User: The target is a DUF1036 domain-containing protein from an Actinomycetes bacterium.

Target sequence: MGLYFKNATVSPIWVIYGYESPGCEGGVDWAKKGWYQIMPASTVKVWSGWAGGDCWMYYAEDDFGHVWAGPYNTFVPWSNFDWCWNTASTSGKNIGMKIFCLDWDTMDHTKILTL

Starting nanobody: DVQLVESGGGLVQAGGSLRVSCAASGRTASIFVSGWFRQAPGKEREFVAAIKKSDGSTYYADSVKGRFTISRDSAKNTVYLQMNSLKPEDTAVYYCAADTNPFITDESFAKNPAYWGQGTQVTVSS

The predicted pose of the binder on its target:
């Protein structure tokens, strides 16, 4: 069981993900967590529970200017974090996350990152 | 994308009860808020009730609070509106509505939800 990210590229990828967190700080039902480094051809587990019936967000980047980004903007720090969605600081950057939603019968899921 | 189909409307005497249902299909996992609106003849459509996917929390218009209950059956992708102590002024076409915005607010949903059903007629006689 769980949520996984697989790096199907030739360079290391750094991933952050968003998860539903009802009543998190600031009146928003989302939290964000990262950074997970994923080496080429490798898979990393970011969450251990049943993945289905929920929506997930993610952002990823490599060192060569490739980004996996979407429209849901939030601030993220340069260091590792597990924050409510609206938490920000003076040391980081704004990024946009993509969203995907899984049917309730999905026990686990691997989001594959390709170019 | 998302389709909504209401059922369960009909004629009921004042003081009675009725339950209307809304079955969702398509990309239902993406729905973050579901709810009900109604439109009486010659009046503007008005918000009735909403329920959030995230924690099941509910929100009601003042005119129905304490009499109506919204609930959700996730396994069936169905939302219900239980209407008790019905009054003639509750007579309207009842519309199911939903929104797929992950940051939808109660205020935003009450103003302009993204998806609508076809409506079901509820008539409360004296």
């Amino acid at each position: 069981m769980g949520l996984y990210f697989k790096n199907a590229t030739v360079s290391p990828i750094w991933v952050i993900y968003g998860y539903e967190s009802p009543g998190c700080e600031g009146g928003v039902d989302w939290a964000k967590k990262g950074w997970y480094q994923i080496m080429p051809a490798s898979t990393v587990k970011v969450w251990s529970g049943w993945a289905g019936g929920d929506c997930w967000m993610y952002y990823a980047e490599d060192d060569f200017g490739h980004v996996w980004a979407g429209p849901y903007n939030t601030f993220v720090p340069w260091s590792n974090f597990d924050w409510c969605w609206n938490t920000a600081s003076t040391s980081g950057k704004n990024i946009g996350m993509k969203i995907f939603c899984l049917d309730w019968d999905t026990m686990d899921h691997t989001k594959i990152l390709t170019l | 994308d998302v389709q909504l189909v209401e059922s369960g409307g009909g004629l009921v005497q004042a003081g009675g009860s009725l339950r209307v249902s809304c079955a969702a299909s398509g990309r239902t996992a993406s729905i973050f808020v579901s709810g009900w609106f109604r439109q009486a003849p010659g009046k503007e459509r008005e918000f009735v009730a909403a329920i959030k996917k995230s924690d099941g929390s509910t929100y009601y218009a003042d005119s129905v609070k304490g009499r109506f209950t919204i609930s959700r059956d996730s396994a069936k992708n169905t939302v219900y509106l239980q209407m008790n102590s019905l009054k003639p002024e509750d007579t309207a076409v009842y519309y199911c509505a939903a929104d797929t915005n992950p940051f939808i607010t109660d205020e935003s949903f009450a103003k302009n939800p993204a998806y609508w059903g076809q409506g079901t007629q509820v008539t409360v006689s004296s």

What is the site like?

Expert: It combines a hydrophobic patch, including target Trp30, Met57, Tyr72, Trp85 and Ile99, with acidic Glu20 and Asp29 and a strand carrying Phe100 and Cys101. Numbering runs sequentially along each chain, without an antibody scheme. All binding outcomes here are computed from predicted structures, and neither is measured.

User: With the starting nanobody as the template, what about Ala29 to Ser, Phe103 to Val and Glu107 to Tyr?

Expert: A large predicted loss, with no reliable placement on the target. In the template's CDR3, Phe103 rests against target Val28, Trp30, Met57, Tyr72 and Trp85. Valine probably cannot span that patch, though the substitutions are not tested separately.

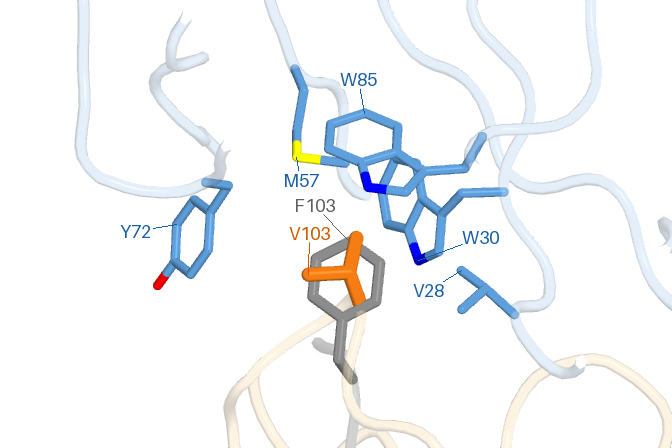
Phe103 to Val, old side chain gray and new orange, with target Val28, Trp30, Met57, Tyr72 and Trp85 in blue. The close-ups each come from a single predicted structure, whose polar contacts are dashed; a bond that most other predictions lack is treated as absent in the text.

User: And Lys52 to Tyr, Ser54 to Met and Glu107 to Arg?

Expert: This variant is expected to be a much weaker binder. In the template's CDR2, Lys52 forms a salt bridge with target Asp29 and Ser54 hydrogen-bonds to it, while binder Glu107 has no stable contact. The variant's position is too uncertain to show which substitution matters.

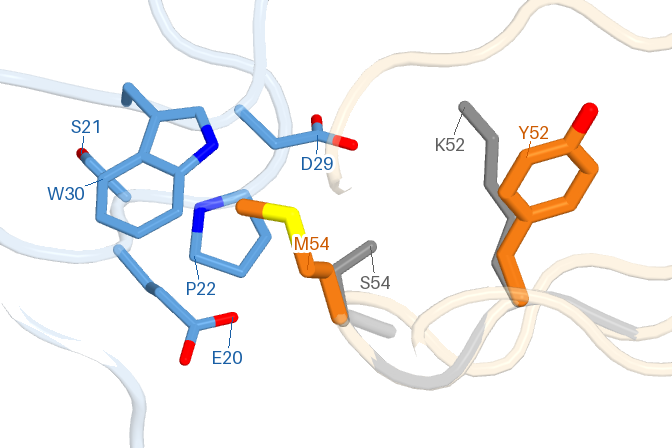
Ser54 to Met and Lys52 to Tyr, overlaid on the template's pose near target Glu20, Asp29 and Trp30.

User: What about Phe32 to Val, Pro102 to Leu and Phe103 to Ile?

Expert: They are expected to reduce affinity sharply, and no convincing complex emerges. The template's CDR1 Phe32 touches target Trp30, Cys55 and Ile99. Its Pro102 sits against target Trp30, Met57, Tyr72 and Ile99, with a backbone hydrogen bond to Trp30. All the replacements are hydrophobic, suggesting that shape matters too.

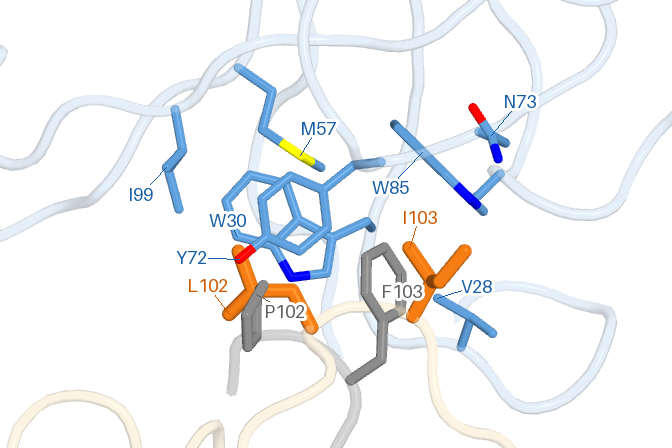
Phe103 to Ile and Pro102 to Leu beside target Trp30, Met57, Tyr72 and Ile99.

User: How do Ser30 to Tyr, Val33 to Ala and Ala114 to Glu fare?

Expert: They bring a predicted gain, and all three enter the template. In CDR1, Ser30 only grazes target Cys55 and Cys101, whereas tyrosine lies against target Phe100 and Cys101 and hydrogen-bonds to the latter's backbone. Its longer reach is the likeliest explanation, since binder positions 33 and 114 make no lasting contact before or after.

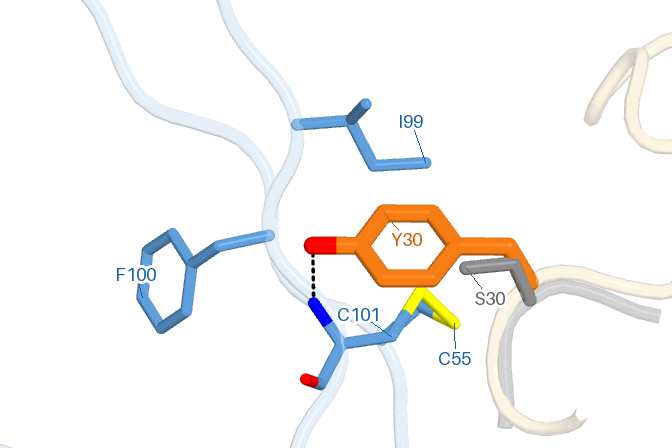
Ser30 to Tyr with target Cys55, Ile99, Phe100 and Cys101.

User: Tyr30 to Asp, Phe103 to Leu and Glu114 to Asp?

Expert: The predicted loss is large, with no dependable binding arrangement. Two aromatic rings leave the binder's interface together, which probably matters more than shortening its noncontacting Glu114.

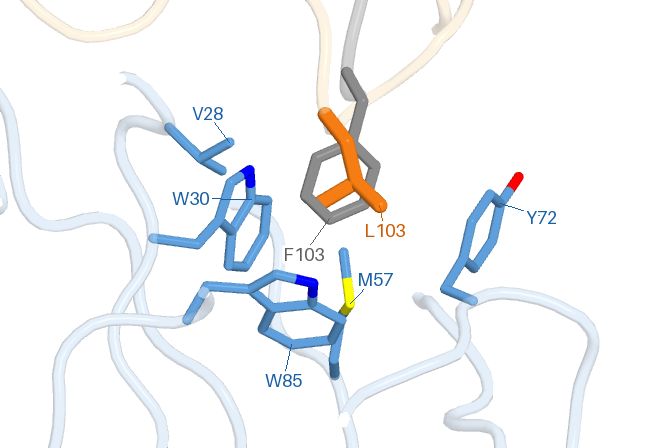
Phe103 to Leu among target Val28, Trp30, Met57, Tyr72 and Trp85.

User: What happens with Tyr30 to Val, Asp55 to Trp and Pro102 to Leu?

Expert: A far weaker binder is expected, and its placement is unresolved. Replacing binder Asp55 removes a negative charge near target Asp29. Any relief may be outweighed by tryptophan's bulk or by losing the tyrosine's hydrogen bond and the proline's rigid ring.

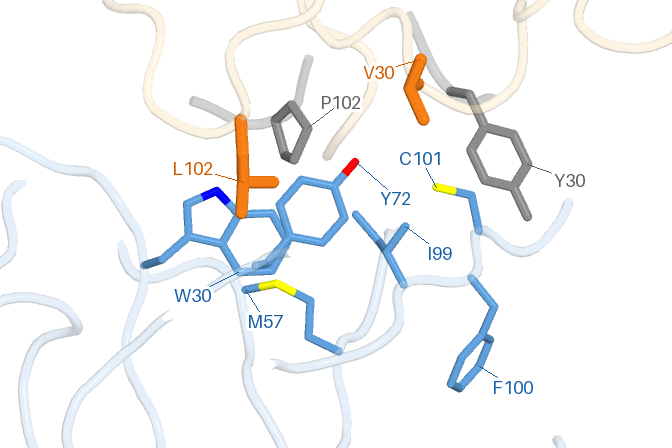
Pro102 to Leu and Tyr30 to Val near target Trp30, Tyr72, Phe100 and Cys101.

User: And Ser54 to Asn, Asp55 to Ala and Phe103 to Met?

Expert: These are expected to reduce affinity. Binder Asn54 hydrogen-bonds to target Glu20 instead of Asp29, and binder Ala55 meets target Pro22. However, Met103 keeps only target Trp30, Met57 and Trp85, losing Val28 and Tyr72, and binder Ala29 loses target Cys101. A flexible chain may cover the patch less well than a flat ring.

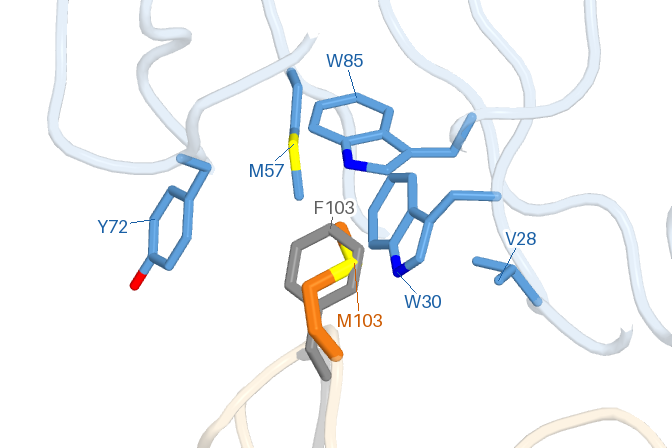
Phe103 to Met with target Val28, Trp30, Met57, Tyr72 and Trp85.

User: What about Ala29 to Gln, Phe32 to Ile and Phe103 to Leu?

Expert: This is a large predicted loss, without a trustworthy complex. The binder gives up both phenylalanines that touch target Trp30, plausibly weakening aromatic packing, while its small contact residue beside target Cys101 becomes larger and polar.

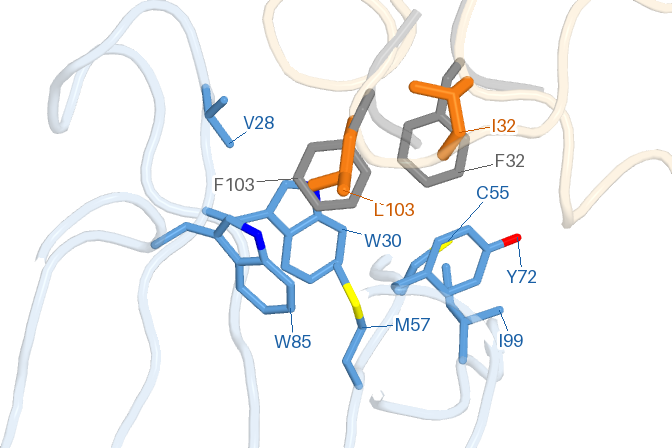
Phe103 to Leu and Phe32 to Ile around target Trp30, Cys55, Met57 and Tyr72.

User: Ser54 to Phe, Pro102 to Phe and Phe103 to His?

Expert: The variant is expected to bind much more weakly and finds no clear position. Phenylalanine could crowd the spaces occupied by the binder's serine and proline, and histidine brings polarity to a hydrophobic patch.

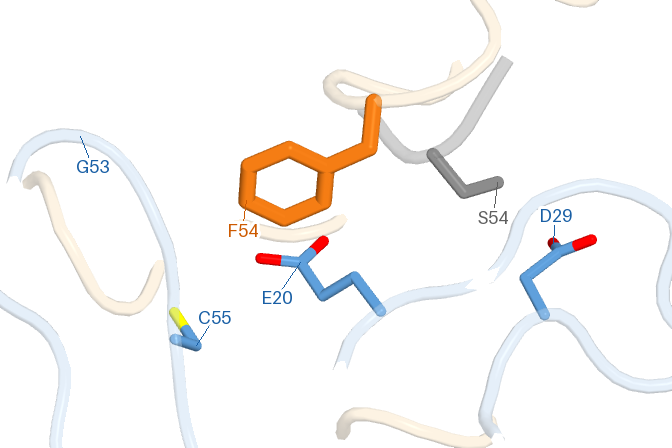
Ser54 to Phe, overlaid on the template's pose near target Glu20, Asp29, Gly53 and Cys55.

User: How about Tyr30 to Leu, Ser54 to Val and Phe103 to Trp?

Expert: A steep loss is predicted, leaving the binding geometry uncertain. The binder loses two hydroxyls, at positions that hydrogen-bond to target Cys101 and Asp29. Tryptophan may also be too large, although its effect is not isolated.

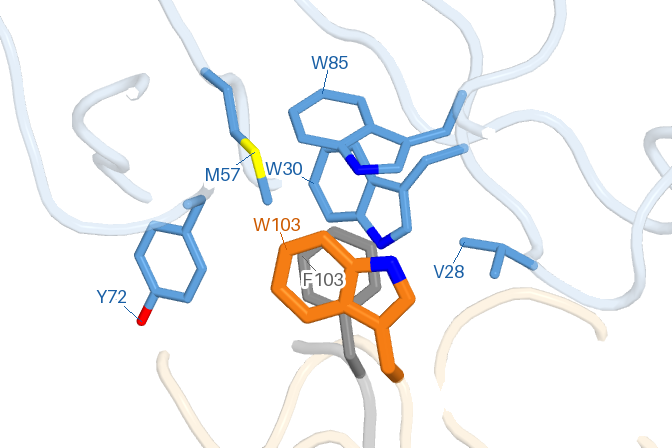
Phe103 to Trp beside target Val28, Trp30, Met57, Tyr72 and Trp85.

User: And Ala29 to Leu, Lys53 to Arg and Asp106 to Leu?

Expert: Together they are expected to enhance affinity, and all join the template. Leu29 in CDR1 keeps alanine's contact with target Cys101 and also reaches target Asp103. Binder Arg53 preserves the salt bridge to target Glu20, while binder position 106 has no persistent contact either way. The extra packing may explain the gain.

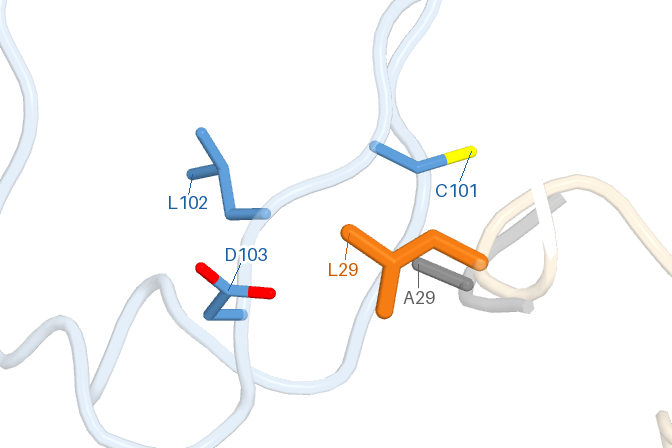
Ala29 to Leu alongside target Cys101, Leu102 and Asp103.

User: What about Leu29 to Phe, Tyr30 to Asp and Lys52 to Arg?

Expert: A much weaker binder is expected. Binder Arg52 retains the salt bridge to target Asp29, but binder Phe29 loses target Cys101, keeping only Asp103. The binder's Asp30 merely brushes target Cys101, without tyrosine's hydrogen bond or contact with target Phe100. That points to a loosened CDR1 grip.

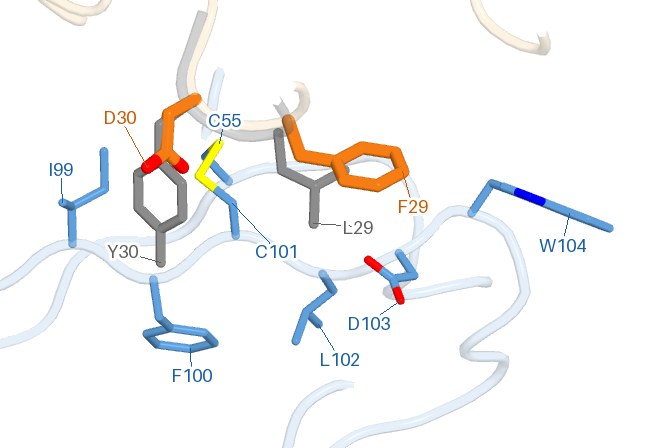
Leu29 to Phe and Tyr30 to Asp near target Phe100, Cys101 and Asp103.

User: Phe32 to Val, Ser54 to Asn and Phe103 to Tyr?

Expert: They give a large predicted loss and no credible docking. Tyrosine keeps the ring at binder position 103, but its hydroxyl may be hard to bury. Shrinking binder Phe32 could equally be responsible.

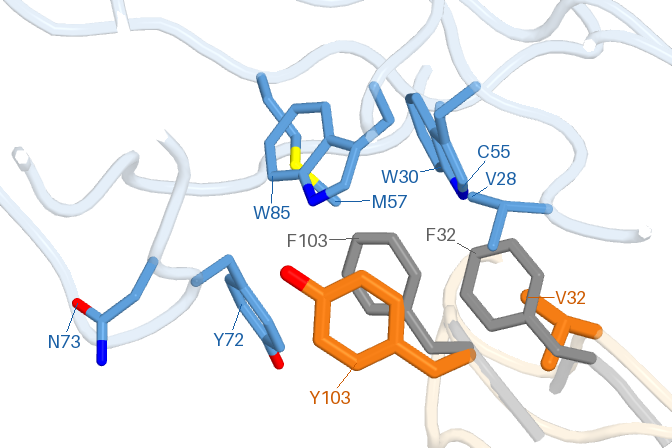
Phe103 to Tyr and Phe32 to Val with target Trp30, Cys55, Tyr72 and Trp85.

User: How do Arg53 to His, Pro102 to Glu and Phe103 to Met fare?

Expert: They are expected to reduce affinity greatly, with no settled placement. Mostly neutral histidine is unlikely to preserve the salt bridge to target Glu20, and glutamate puts a charge where proline meets hydrophobic side chains.

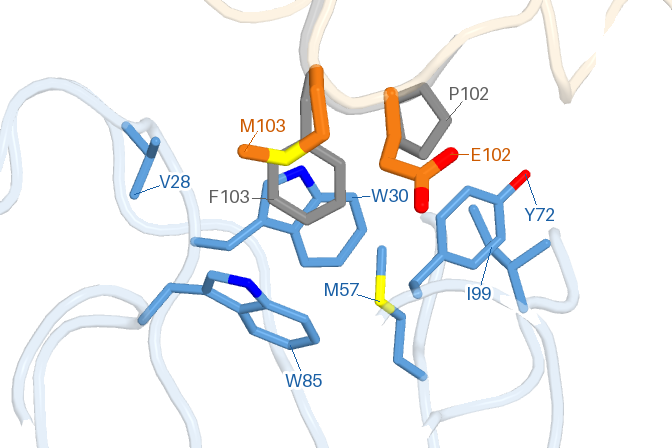
Pro102 to Glu and Phe103 to Met, overlaid on the template's pose by target Trp30, Met57, Tyr72 and Ile99.

User: And Phe32 to Val, Pro102 to Val and Phe103 to Ile?

Expert: The predicted loss is severe, and the complex is poorly defined. Branched aliphatic side chains apparently cannot reproduce the fit of these three rings around target Trp30.

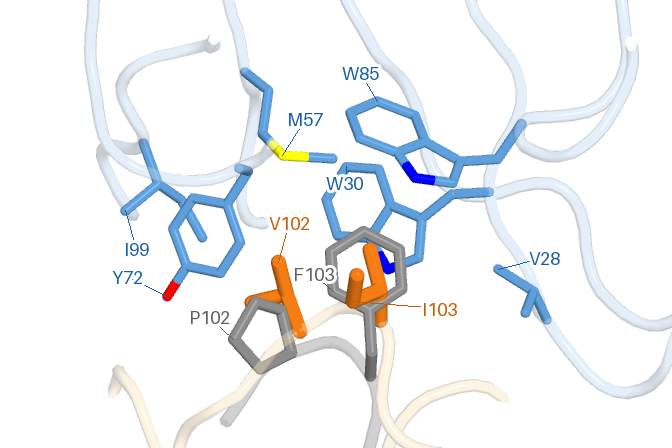
Pro102 to Val and Phe103 to Ile among target Trp30, Met57, Tyr72 and Trp85.

User: What happens with Leu29 to Arg, Tyr30 to Asn and Phe32 to His?

Expert: This variant is expected to be far weaker. Binder Arg29 leaves target Cys101 and Asp103 to hydrogen-bond with the backbone of target Gly53. Binder Asn30 scarcely reaches target Cys101, and binder His32 keeps target Cys55 but loses Trp30 and Ile99. The new hydrogen bond seems insufficient to replace CDR1's packing.

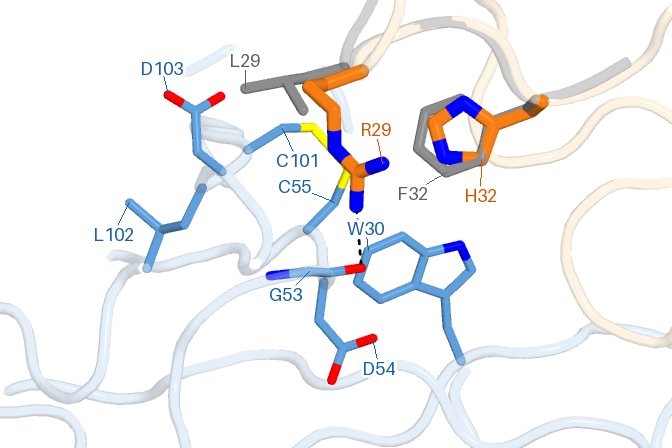
Leu29 to Arg and Phe32 to His near target Trp30, Gly53, Cys55 and Cys101.

User: What about Ser34 to Thr, Lys52 to Tyr and Ser54 to Met?

Expert: A stronger binder is expected, and it becomes the template. Binder Tyr52 replaces the salt bridge to target Asp29 with a hydrogen bond and packing, while binder Met54 trades serine's hydrogen bond for contact across target Glu20, Asp29 and Trp30. Binder Asp55 now meets target Pro22 and no longer lies close to target Asp29. Broader packing and less repulsion may both help.

Yet the same CDR2 pair gives a large predicted loss alongside Glu107 to Arg in the starting nanobody. That substitution, the intervening template changes or binder Thr34, which like serine has no stable target contact, could make the difference; the contacts do not settle it.

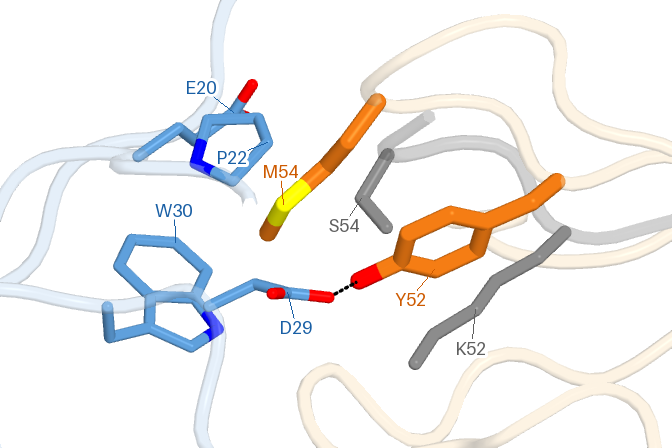
Ser54 to Met and Lys52 to Tyr with target Glu20, Pro22, Asp29 and Trp30.

User: Which design is best overall?

Expert: That last variant, a large predicted gain over the start: DVQLVESGGGLVQAGGSLRVSCAASGRTLYIFATGWFRQAPGKEREFVAAIYRMDGSTYYADSVKGRFTISRDSAKNTVYLQMNSLKPEDTAVYYCAADTNPFITLESFAKNPEYWGQGTQVTVSS

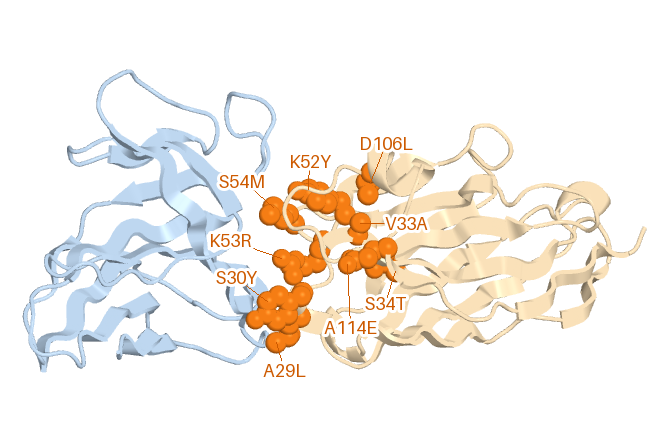
The final complex, target pale blue and binder pale orange, with side chains that differ from the start as orange spheres.

User: What does this target want from a binder?

Expert: The predictions favor binder Phe32, Pro102 and Phe103 on the hydrophobic patch around target Trp30. Every variant altering any of them fares worse, though always with several substitutions at once. Along the target's Cys101 strand, they favor hydrophobic Leu29 and aromatic, hydrogen-bonding Tyr30 in the binder. Facing target Glu20 and Asp29, they favor a positive charge at binder position 53 and, in the final background, the broad packing of Tyr52 and Met54. They disfavor exchanging the binder's central rings for aliphatic or charged side chains, and making its CDR1 contact residues small or strongly polar.